Scientist: The target is a PIN domain-containing protein: MRQSPFTAVYDACVLYPAPLRDFLMWLGLSGRFRARWSTQIHEEWKRNLLINRPDLRPDQVDRTSALMDQAIPDGLVSDYEALIAGLRLPDPDDCHVLAAAIRCGASVIVTFNEKDFPQAALAPFGIEAQHPDLFIDNLFDLDAAAVVSAAQKQRAQLKSPPLDVDRYLDALLRQGLVQTVKALSTYRTIL

The starting minibinder is: SSLAEELRIYAELIRSADDPDTADEILDRMESVARKHSDEDSDDISVLYLKVMLIFTQYYGIYFF

All structures and binding outcomes here are computed predictions, not measurements.

The first trial is Y49H, in the binder's third helix. What happens?

Colleague: Predicted affinity falls. Tyrosine lies against the target's L67, Q70 and A71. Histidine hydrogen-bonds to Q70 but leaves L67, probably giving up useful hydrophobic contact.

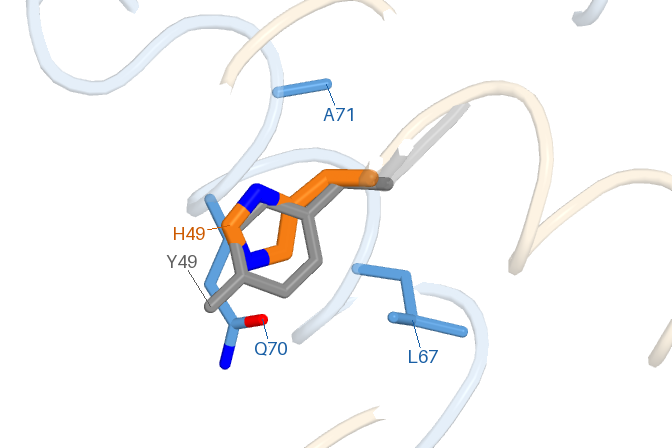
Y49H beside target L67, Q70 and A71, with the old side chain gray, the new one orange and target residues blue. The close-ups each come from a single predicted structure, whose polar contacts are dashed; the discussion ignores those that don't recur across predictions.

Scientist: What about L50F, next door?

Colleague: It ranks worse. Leucine nestles against target M25, W26 and L29. Phenylalanine keeps these and adds D22, so lost contact isn't the explanation, though the ring may fit less comfortably.

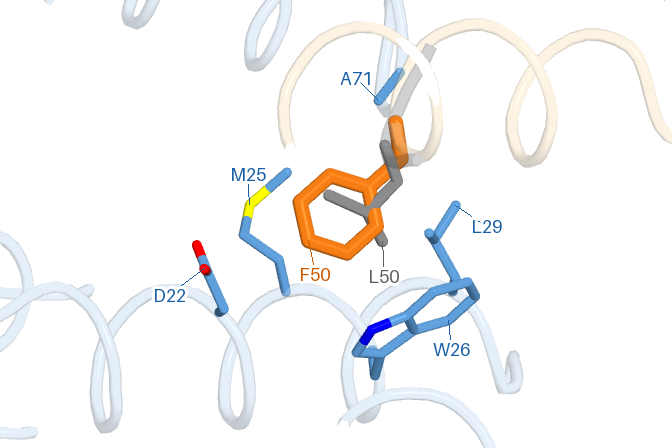
L50F with target D22, M25, W26 and L29.

Scientist: And M53F, a turn further along?

Colleague: Predicted affinity is lower. Methionine rests on target T64 and L67, while the variant can't be placed reliably. Perhaps a rigid ring can't follow a flexible chain into that space.

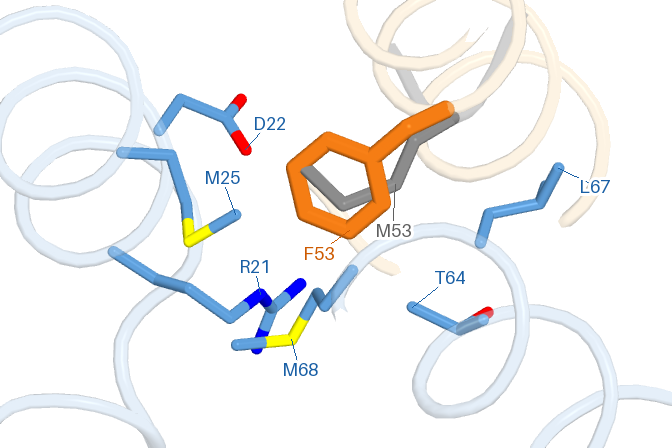
M53F with target M25, T64, L67 and M68.

Scientist: How does G61W/Y63L do, in the binder's tail?

Colleague: The pair is predicted to weaken binding. Tryptophan trades glycine's backbone hydrogen bond to target R53 for contact with W45, L49, L56 and T64. Tyrosine touches target A18, P19 and L158 and hydrogen-bonds to D22 and Q154, whereas leucine only grazes S160. That loss looks costly, but neither swap is tested alone.

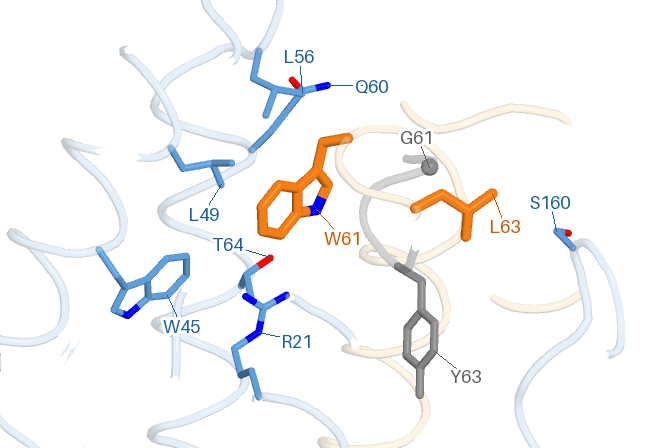
G61W/Y63L near target W45, L49, L56 and S160, with the old binder overlaid on the new pose.

Scientist: What does Q58S/Y60F do at the end of helix three?

Colleague: It lowers predicted affinity. The shorter serine loses glutamine's contact with target L158. Phenylalanine stays against target Q60, but the backbone hydrogen bond to R53 disappears. Either loss could matter.

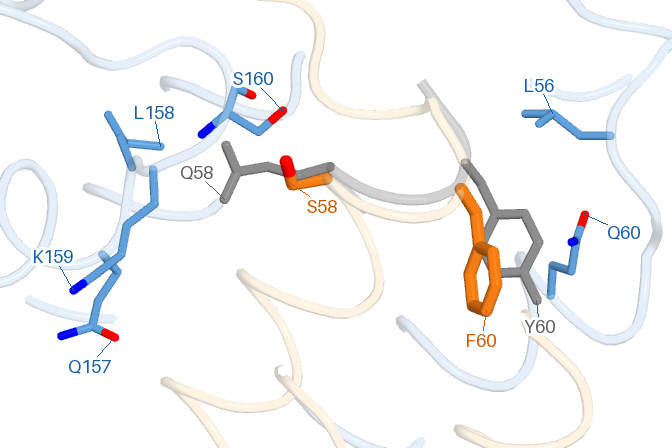
Q58S/Y60F with target Q60 and L158.

Scientist: Suppose we take Y49F/L50Q?

Colleague: That ranks far worse. No dependable binding pose emerges, so the new contacts are unknown. Putting polar glutamine against the target's hydrophobic M25, W26 and L29 is a plausible cause.

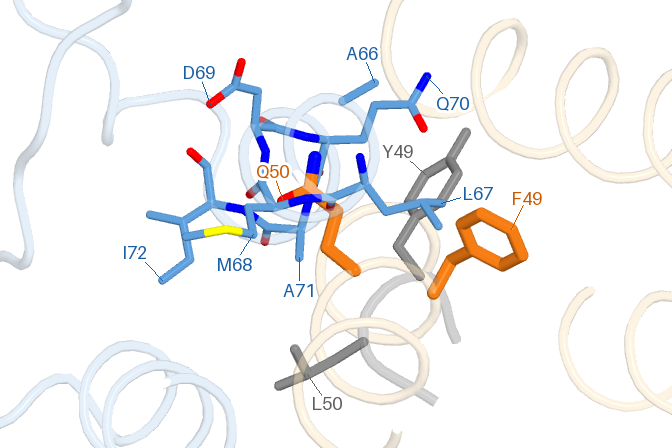
Y49F/L50Q near target L67, Q70 and A71, with the variant overlaid on the earlier pose.

Scientist: And Y49F by itself?

Colleague: Predicted affinity rises, and this becomes the incumbent. Phenylalanine keeps tyrosine's contacts with target L67, Q70 and A71, suggesting the site prefers a plain hydrophobic ring. It also points to L50Q as the trouble in the previous trial.

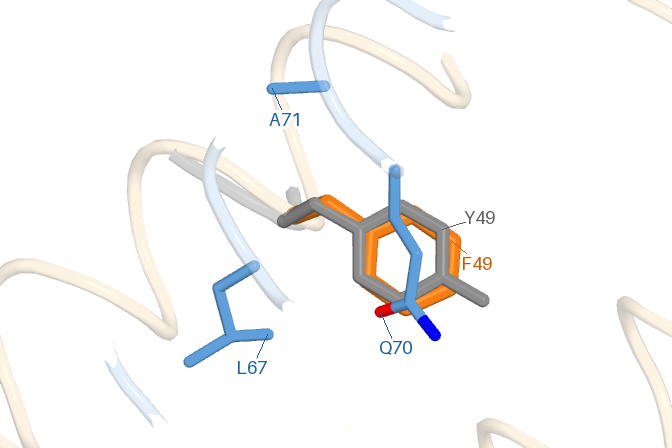
Y49F with target L67, Q70 and A71.

Scientist: From that incumbent, what about K51W/L54H, in the same helix?

Colleague: Predicted affinity falls. Tryptophan gains a hydrogen bond to target Q157 but loses lysine's contact with W26. Histidine keeps leucine's neighbours, target D22 and Q157, and hydrogen-bonds to D22 and W26. The contacts don't explain the drop, though burying polar groups can cost more than their bonds repay.

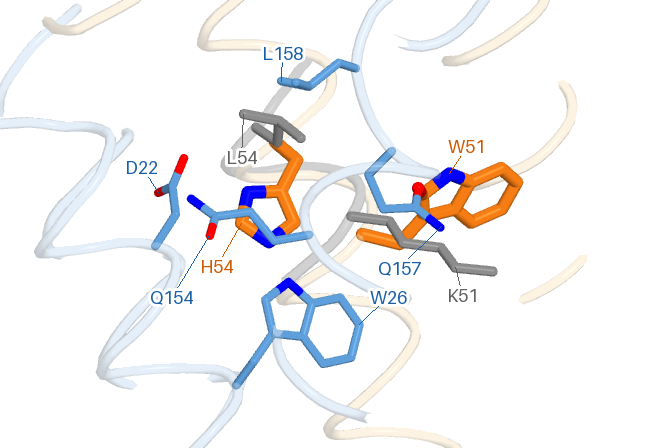
K51W/L54H with target D22, W26 and Q157.

Scientist: How does S46W fare, earlier in that helix?

Colleague: Predicted affinity is far lower. Serine sits against target L29 and A71 and hydrogen-bonds to the A71 backbone. Tryptophan reaches P73 as well but forfeits that bond, and may be too bulky here.

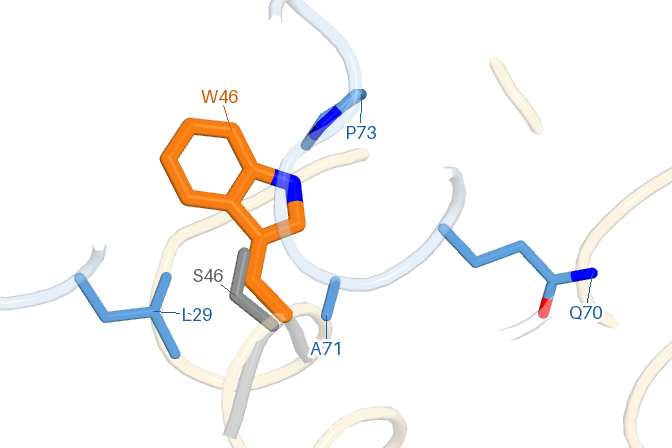
S46W with target L29, A71 and P73.

Scientist: What comes of E31F/I62E, in helix two and the tail?

Colleague: Predicted affinity rises sharply, giving a new incumbent. At binder position 31, glutamate's salt bridge to target R63 and hydrogen bond to Q70 give way to a ring lying on A66, L67 and Q70. At 62, isoleucine's contacts with target L49 and L56 give way to a salt bridge with R21. Each plausibly suits its surroundings better, but the credit can't be divided.

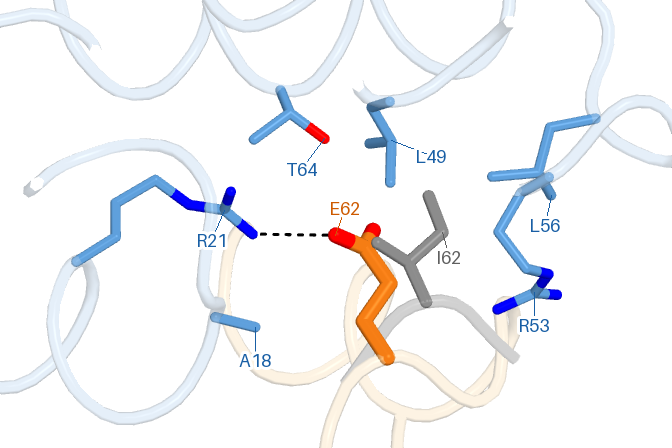
I62E with target R21, L49 and L56.

Scientist: Building on that, what about K51L/E62T?

Colleague: It ranks worse. Leucine touches target W26 and Q157, just as lysine does. Threonine meets target L56 but gives up the R21 salt bridge, the likelier cause, although the swaps come together.

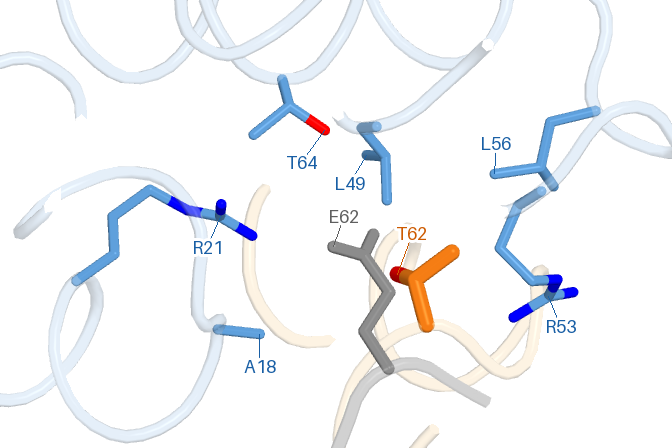
E62T with target R21 and L56.

Scientist: And F65Q, at the binder's C-terminus?

Colleague: Predicted affinity is about the same, so the incumbent stays. Phenylalanine only brushes target R53 and glutamine finds no lasting partner, so this position seems to contribute little.

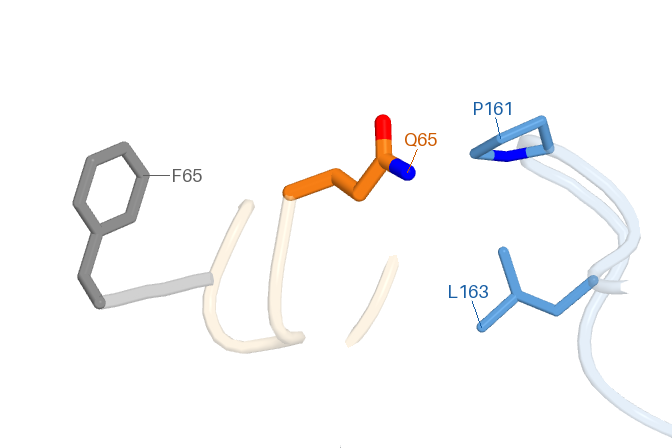
F65Q near target P161 and L163, with the old binder overlaid on the new pose.

Scientist: What happens with F49H/G61Q?

Colleague: The pair is predicted to weaken binding greatly. Histidine again keeps target Q70 and A71 but loses L67. Glutamine loses glycine's backbone hydrogen bond to target R53, and binder Q58 loses its bond to the target's S160 backbone. Both swaps may contribute.

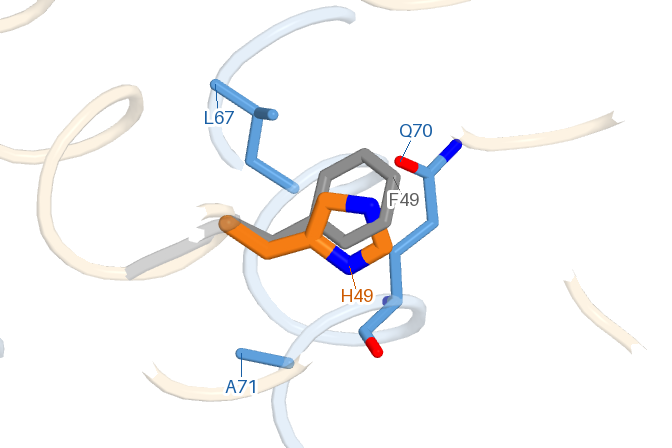
F49H with target L67, Q70 and A71.

Scientist: How about L27W/L50N, in helices two and three?

Colleague: Predicted affinity falls steeply. The leucines cover target R63 and L67, and M25, W26 and L29, respectively, but the variant's placement is too uncertain to read. A polar amide at binder position 50 echoes L50Q, though tryptophan could also crowd the interface.

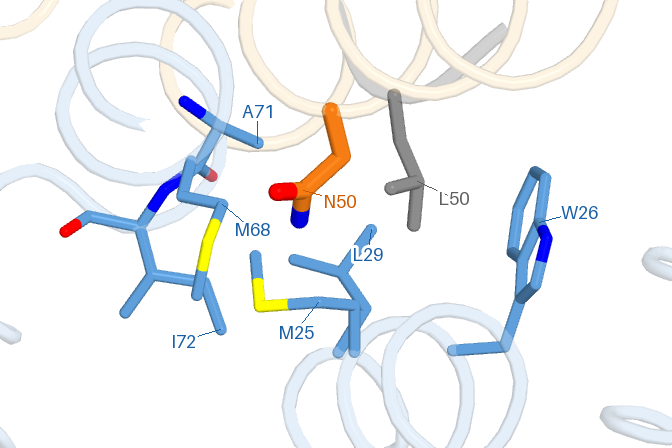
L50N near target M25, W26 and L29, with the variant overlaid on the earlier pose.

Scientist: And L54V/F56Y, in helix three?

Colleague: This ranks better and becomes the incumbent. The smaller valine keeps target D22 and Q157 while releasing Q154. Phenylalanine hardly reaches target L67, whereas tyrosine lies against both L67 and R63. Elsewhere, binder D24 gains a salt bridge to target R57, and binder R15 a backbone hydrogen bond to K159. The helices may settle more snugly, but neither swap is isolated.

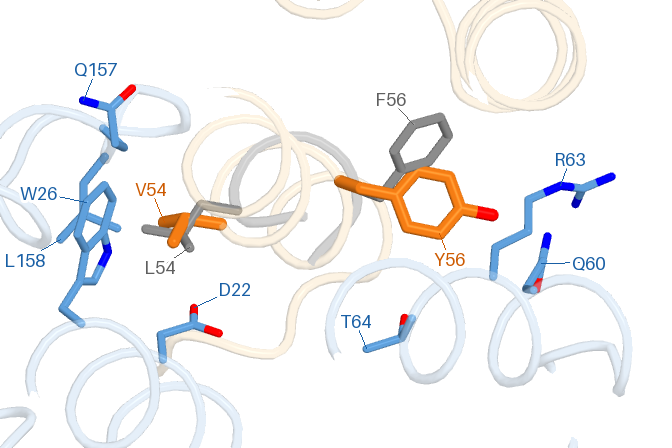
L54V/F56Y with target D22, R63 and Q157.

Scientist: Which design is best overall?

Colleague: That one, carrying E31F/Y49F/L54V/F56Y/I62E. Its predicted affinity is far higher than the start's, and its interface is confidently modelled. The sequence is: SSLAEELRIYAELIRSADDPDTADEILDRMFSVARKHSDEDSDDISVLFLKVMVIYTQYYGEYFF

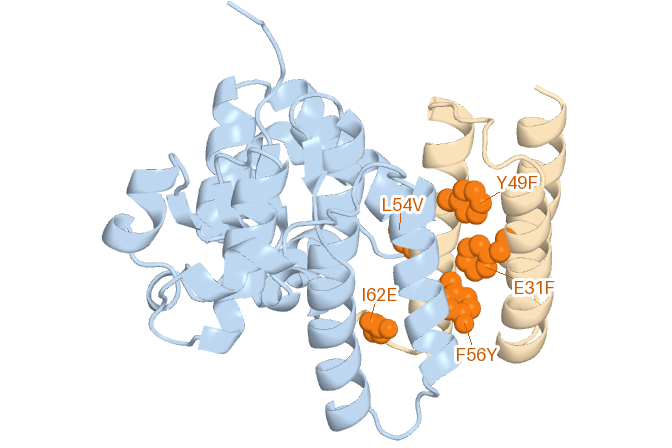
The final complex, with the target pale blue, the binder pale orange and side chains that differ from the start as orange spheres.

Scientist: So what does this target want from a binder?

Colleague: The predictions favor a hydrophobic centre: binder L50 against target M25, W26 and L29, flexible M53 against T64 and L67, and rings at binder positions 31, 49 and 56 around target L67. Alongside, they favor small S46 bonding to the target's A71 backbone and, tentatively, a compact nonpolar residue at 54.

At the edges, binder D24 and D28 pair with the target's arginines R57 and R63, and binder E62 with R21. Binder Q58 and Y63 supply hydrogen bonds, and glycine seems worth keeping at 61, although that evidence comes from paired swaps.

The predictions argue against histidine at binder position 49, polar amides at 50, and bulky rings at 46, 50 or 53. Extra contacts or hydrogen bonds alone don't guarantee higher predicted affinity.